Mutations in a minibinder against dihydropteroate synthase

The target is dihydropteroate synthase from Thermoanaerobacteraceae.

Target sequence: MKSEILKIDNLSEAKNELKKLNIEDVSVAIMASKAVFCVIKLKDVHPAAANIIKQEMLALGGEAAVERGCINMSIEKSQVVIMGTLKQYLKLLSKLKMQSGYFGLDIVIKEISEKIEPLLN

Starting binder sequence: SAQEEARRLMAQLERLVARVQANREVFTEADLRELLQLTMAVRDVMRGGKVKDPQEVLKKLTAVRRAAEEKIERARQ

Backbone model:
Amino acid sequence: MKSEILKIDNLSEAKNELKKLNIEDVSVAIMASKAVFCVIKLKDVHPAAANIIKQEMLALGGEAAVERGCINMSIEKSQVVIMGTLKQYLKLLSKLKMQSGYFGLDIVIKEISEKIEPLLN
Amino acid sequence: SAQEEARRLMAQLERLVARVQANREVFTEADLRELLQLTMAVRDVMRGGKVKDPQEVLKKLTAVRRAAEEKIERARQ
């Protein structure tokens, strides 16, 4: 038995690897976005928005790290490091759009969308 | 409608958060934690989630806002 680490940077690369398993195209399409992982750092995020991002991403099985002062809203702005699969980011964007227009979440949505767009090719 | 009520709650919350942040020195760490808990409760109403009646969240928001304004007013005297 042998193993290797795969470097998969976008949907096309993910699909190409999964197709090697002789799997139906529909199944490949469903699974591919789970094979693309991305870490996005956001700067100058309102602490309420940072906490919302963390809670939503945790619920999706991903992660987000926020600065210590976000937990009690004792800082004015936070860096946020979001960690997850492309599928989790797409679901996160859907969830955040329900709350857009508050705490600068519309800007967060725009930034995340722009950063993941190259991964969707 | 329920969607309009949720948006009104979020707008009121945003104003409260801004008010507290502008007068941060008046509030304890416990006050700020309560504000975050309220923020999460309003988010749950926005999502149409498993949270209780929006009217209970509105009552809590109103109480927190009144307490915050009293603290600010007291500090100015």

All structures here are generated by a model, and all effects on binding are predicted from them rather than measured.

R7K+R33L is predicted to diminish binding relative to the starting design, which remains the parent. In that design, Arg7 on binder helix 1 makes a backbone hydrogen bond to target Tyr102, and Arg33 on helix 2 rests against target Asn72. The variant cannot be placed reliably on the target, so its contacts offer no explanation.

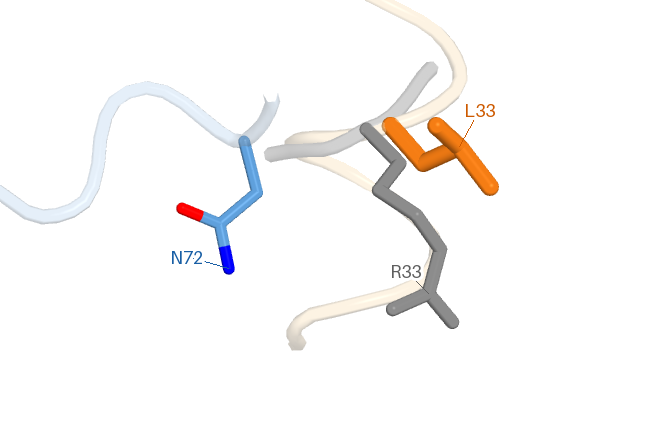
R33L beside target Asn72, with the old side chain in gray, the new one in orange and the target in blue. The close-ups each come from a single predicted structure, whose polar contacts are dashed; some don't hold up in repeat predictions, and the text doesn't count them.

A11S+L32G is predicted to stabilize the complex and becomes the parent. Binder position 11, on helix 1, only grazes target Tyr102 as either residue. On helix 2, glycine gives up the packing of Leu32 against target Asn72 and Ser74, and binder Glu29 loses its hydrogen bond to that asparagine. These losses do not account for the gain.

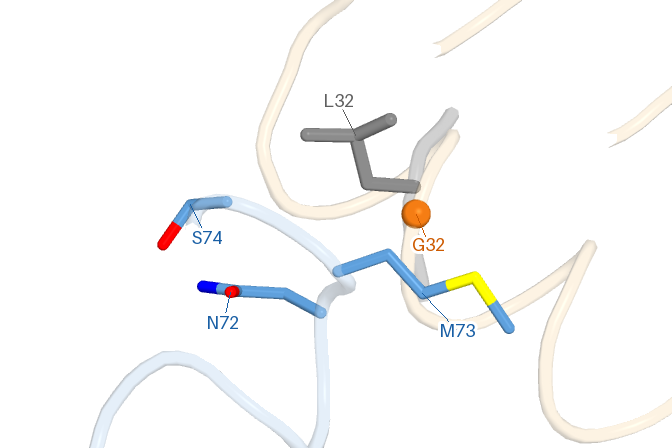
L32G beside target Asn72, Met73 and Ser74.

With G32S+R33Y+L36F, predicted affinity falls, and the parent is kept. Binder Ser32 adds a hydrogen bond to the backbone of target Asn72, while Tyr33 lies against target Ile71. Phe36 keeps the leucine's contacts with target Asn51 and Ile71, but both it and binder Leu35 lose target Met73, which may outweigh the new bond.

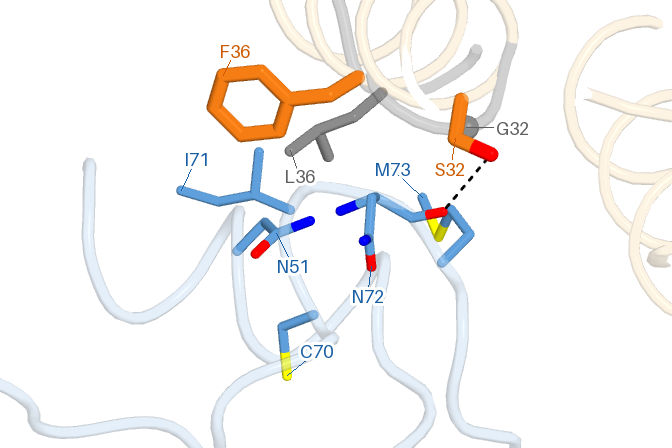
L36F and G32S with target Asn51, Ile71, Asn72 and Met73.

E14Y+E29L+L36V leaves predicted affinity about level and is not adopted. On helix 1, Tyr14 retains packing against target Tyr102 and Phe103 but lacks the glutamate's hydrogen bond to the latter's backbone. On helix 2, Leu29 largely lets go of target Asn72, while Val36 reaches it in place of Asn51. New packing by binder Ser11, Leu13 and Thr39 may offset the losses.

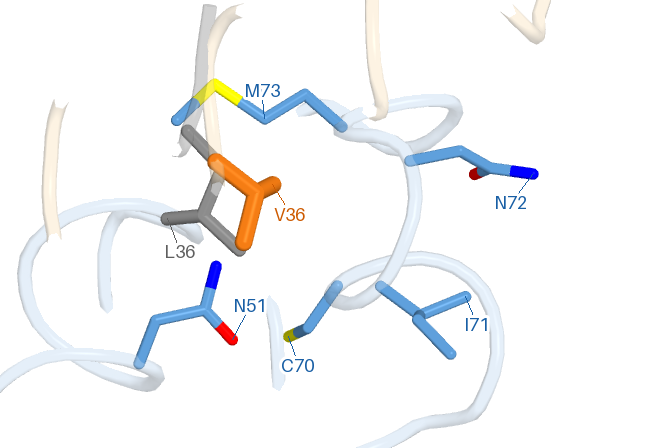
L36V with target Asn51, Ile71, Asn72 and Met73.

R7A+M40S is predicted to destabilize the complex severely and is dropped. In the parent, Arg7 bonds to target Tyr102, and Met40 on helix 2 spans target Asn51, Ile52 and Gln55. No dependable structure emerges for the variant. Shortening two long side chains plausibly removes useful contact, though their separate costs are unknown.

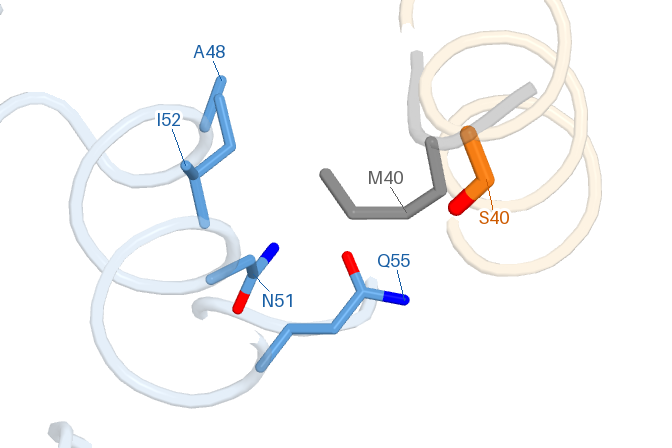
M40S with target Ala48, Asn51, Ile52 and Gln55.

R33I+L36Y has little effect on predicted binding, so the parent stands. Binder Ile33 meets target Asn72 as the arginine does. Tyr36, like phenylalanine before it, holds target Asn51 and Ile71 but misses Met73. Added contacts, including binder Leu13 with target Phe103, may compensate.

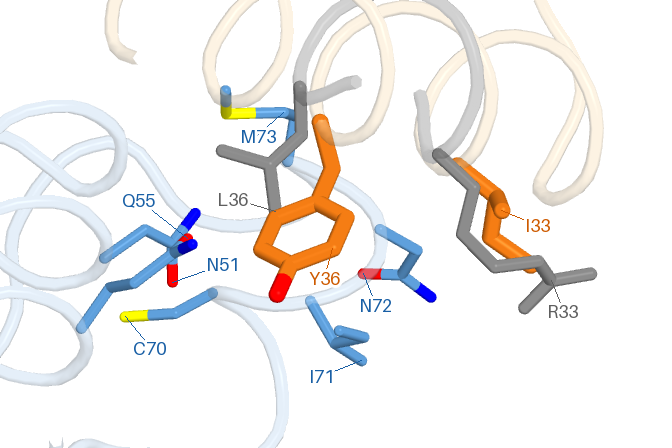
L36Y and R33I with target Asn51, Ile71, Asn72 and Met73.

Predicted affinity falls sharply with Q21N+G32L, which is discarded. Gln21 on binder helix 1 hydrogen-bonds to target His46, and asparagine may be too short to do so. Leu32 also restores bulk where glycine only skims the target loop from Ile71 to Met73. Both explanations are tentative, since the variant's placement is uncertain.

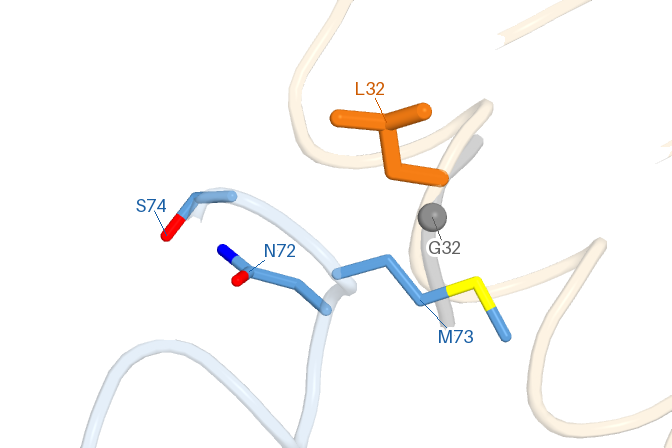
G32L beside target Asn72, Met73 and Ser74.

L35W+M40Y is predicted to diminish binding and is set aside. On helix 2, Trp35 adds target Asn72 to the leucine's contact with Met73, but binder Glu29 and Arg33 both lose that asparagine. Tyr40 touches only target Gln55, giving up Asn51 and Ile52. The rigid rings may fit this surface less well than the flexible chains they replace.

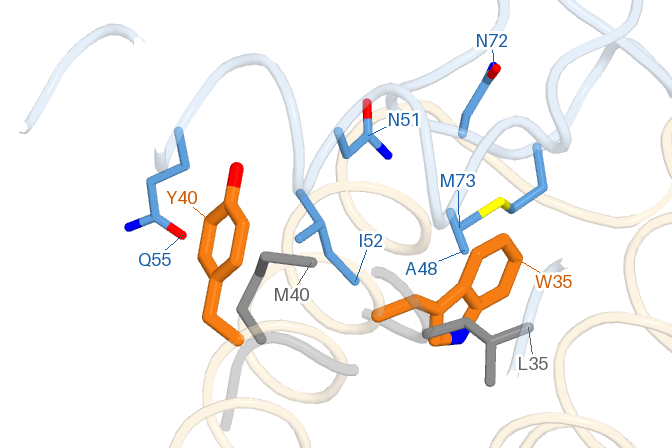
M40Y and L35W with target Asn51, Ile52, Gln55, Asn72 and Met73.

R47E is predicted to boost binding and is carried forward. Near the end of helix 2, Arg47 forms a salt bridge with target Glu56 but sits close to the positive charge of target Lys95. Glutamate reverses the arrangement, pairing with the lysine while lying near the like-charged Glu56, and also packs against target Met98. That packing, or new contacts from binder Val20 and Gln21 to target Met73, may explain the gain, which comes despite lost hydrogen bonds at binder Arg7 and Glu14.

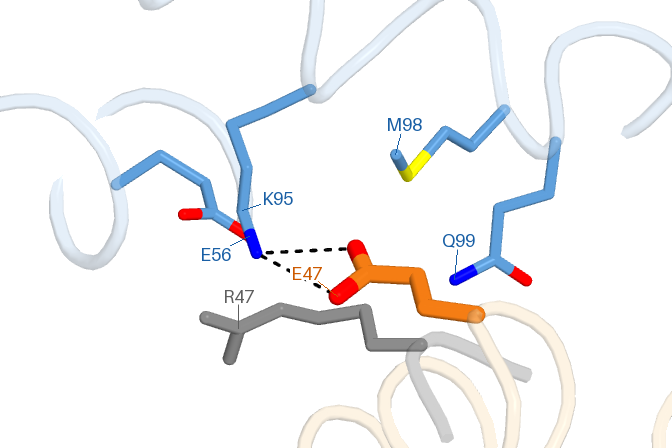
R47E with target Glu56, Lys95, Met98 and Gln99.

V20K+M40Y is predicted to destabilize the complex greatly, and the parent is retained. There, Val20 on helix 1 touches target Met73, and Met40 lies along target Ile52, Gln55 and Glu56. The variant has no trustworthy bound structure, but a charge beside the target's methionine and a ring at binder position 40 could both be costly.

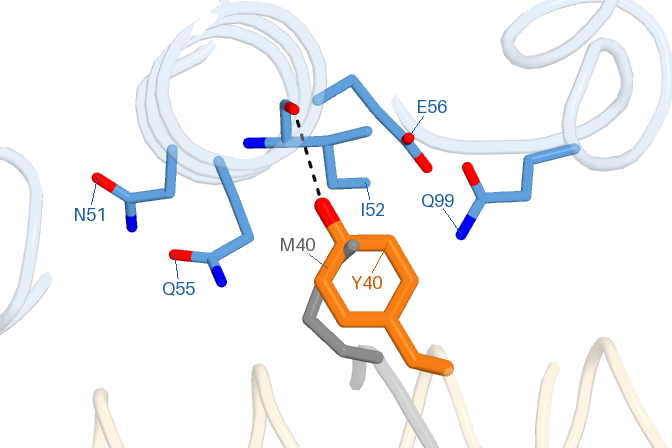
M40Y with target Asn51, Ile52, Gln55 and Glu56.

With L36I+M46I, predicted affinity rises, giving a new parent. Both sites are on helix 2. Ile36 keeps target Asn51 and Ile71 and exchanges Gln55 for Ala48 and Met73, while Ile46 adds target Met98 to the existing contact with Gln99. The branched side chains appear to find more nonpolar surface. Binder Arg7 also gains hydrogen bonds to target Ser100 and Tyr102.

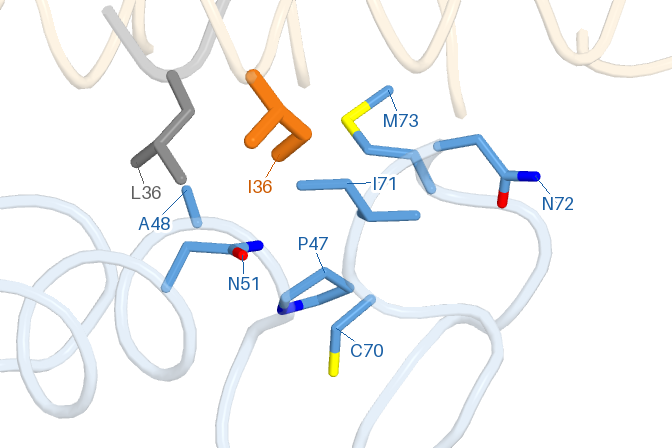
L36I with target Ala48, Asn51, Ile71 and Met73.

S11M+E14W is predicted to diminish binding steeply and is not kept. In the parent, Ser11 and Glu14 both lie against target Tyr102, and the glutamate also packs against target Phe103 and again bonds to its backbone. Two larger residues may crowd these rings, although the variant is modelled too uncertainly to tell.

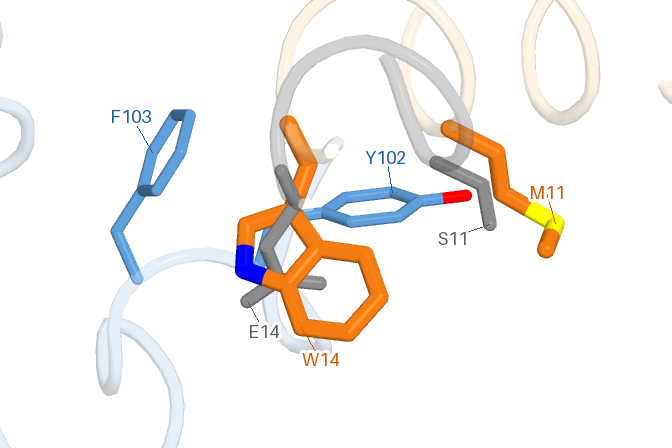
E14W and S11M beside target Tyr102 and Phe103.

E14N brings a large fall in predicted affinity and is rejected. No reliable binding arrangement is found, but this single mutation isolates binder position 14. Asparagine is shorter than glutamate and may be unable to reproduce its fit against target Tyr102 and Phe103.

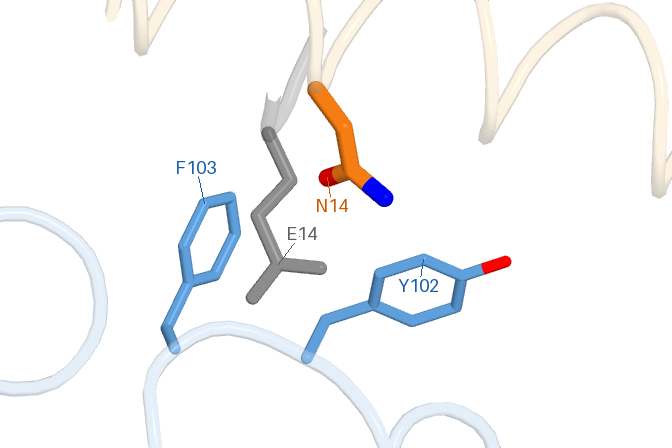
E14N beside target Tyr102 and Phe103.

A2T+T39V is predicted to stabilize the complex and takes over as parent. Position 2, at the start of helix 1, has no consistent target contact before or after. On helix 2, Val39 keeps the threonine's packing against target Ile52 and Phe103 and adds Ala48. Replacing a hydroxyl with a methyl probably suits this nonpolar patch, though neither mutation is tested alone.

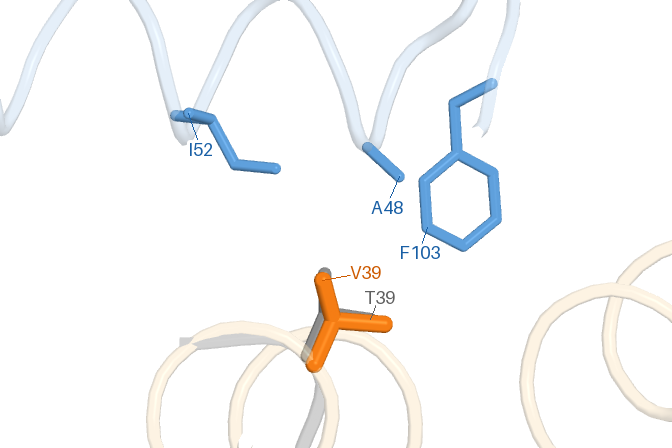
T39V with target Ala48, Ile52 and Phe103.

R33I+V45I+L58A is predicted to boost binding, and all three mutations are kept. Binder Ile33 touches target Asn72 just as arginine does, while positions 45 on helix 2 and 58 on helix 3 make no lasting contact with the target in either form. The contacts leave this improvement unexplained.

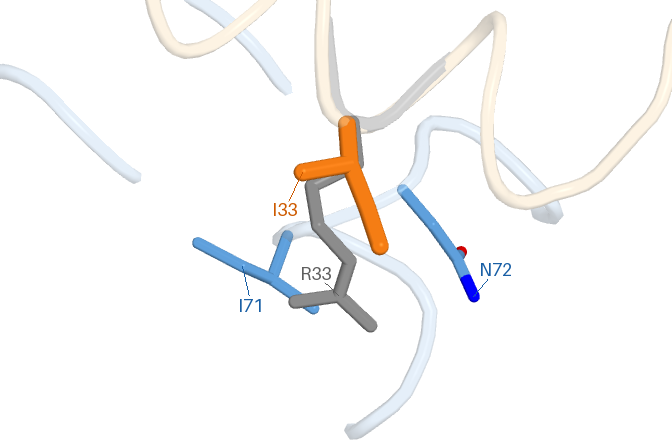
R33I beside target Ile71 and Asn72.

For M10N+V39L+M40N, predicted affinity falls a long way, and the parent stays. On helix 1, Met10 covers target Tyr102 and Phe103, whereas asparagine reaches only the tyrosine. Leu39 loses target Ile52, and Asn40 merely brushes target Gln55, abandoning Asn51 and Ile52. The combined loss of hydrophobic packing is the likely cause.

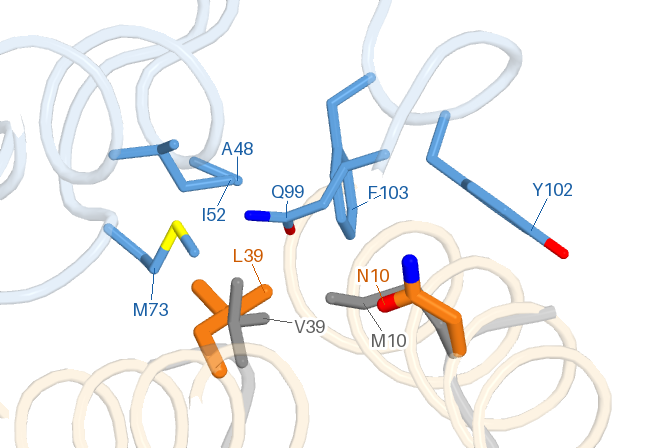
V39L and M10N with target Ala48, Ile52, Tyr102 and Phe103.

E14D+E47R is predicted to destabilize the complex markedly and is not taken up. The shorter Asp14 still touches target Tyr102 and Phe103 but loses the hydrogen bond to the target backbone. Arg47 regains its salt bridge with target Glu56, yet again sits near Lys95 and forfeits the glutamate's contacts with Met98 and Gln99. Binder Ile46 also loses target Gln99. The earlier single mutations suggest that both changes contribute.

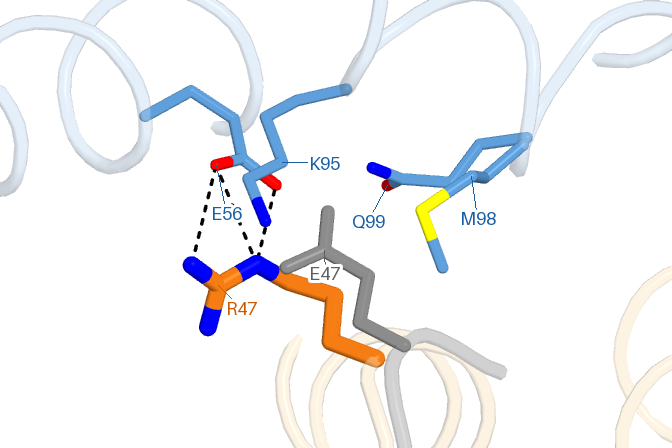
E47R with target Glu56, Lys95, Met98 and Gln99.

The best design overall carries A2T+A11S+L32G+R33I+L36I+T39V+V45I+M46I+R47E+L58A. Its predicted affinity is far above that of the starting binder, and its interface is modelled with confidence.

Final binder sequence: STQEEARRLMSQLERLVARVQANREVFTEADGIELIQLVMAVRDIIEGGKVKDPQEVAKKLTAVRRAAEEKIERARQ

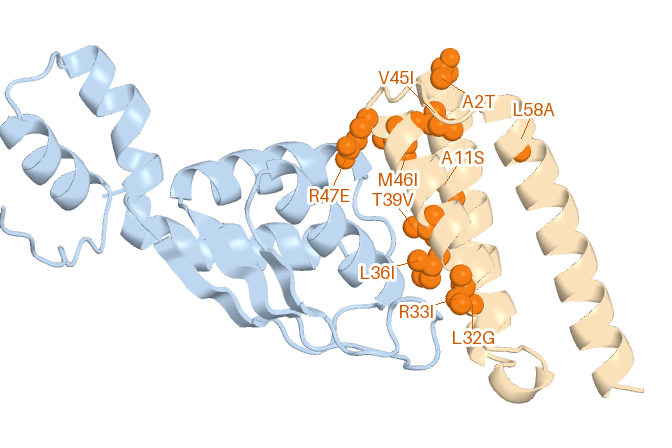
The whole final complex, with the target in pale blue, the binder in pale orange and side chains that differ from the start as orange spheres.

Against this target, the predictions favor nonaromatic, hydrophobic side chains along binder helix 2. Ile36, Val39 and Met40 together cover target Ala48, Asn51, Ile52, Gln55, Met73 and Phe103. Farther along, Ile46 and Glu47 meet target Met98 and Gln99, with glutamate preferred to arginine. On helix 1, the favored set is Arg7, Met10 and Glu14 around target Tyr102 and Phe103, with Gln21 long enough to hydrogen-bond to target His46. Glycine appears to suit binder position 32, beside the loop bearing target Asn72.

The predictions disfavor shortening binder residues 7, 10, 14 or 21, placing lysine at 20, and replacing Met40 with either a small polar residue or tyrosine. Variants with an aromatic ring at 14, 35 or 36 bring no predicted gain. The preferences for glutamate over asparagine at 14 and over arginine at 47 rest on single mutations, while the others are inferred from combined changes.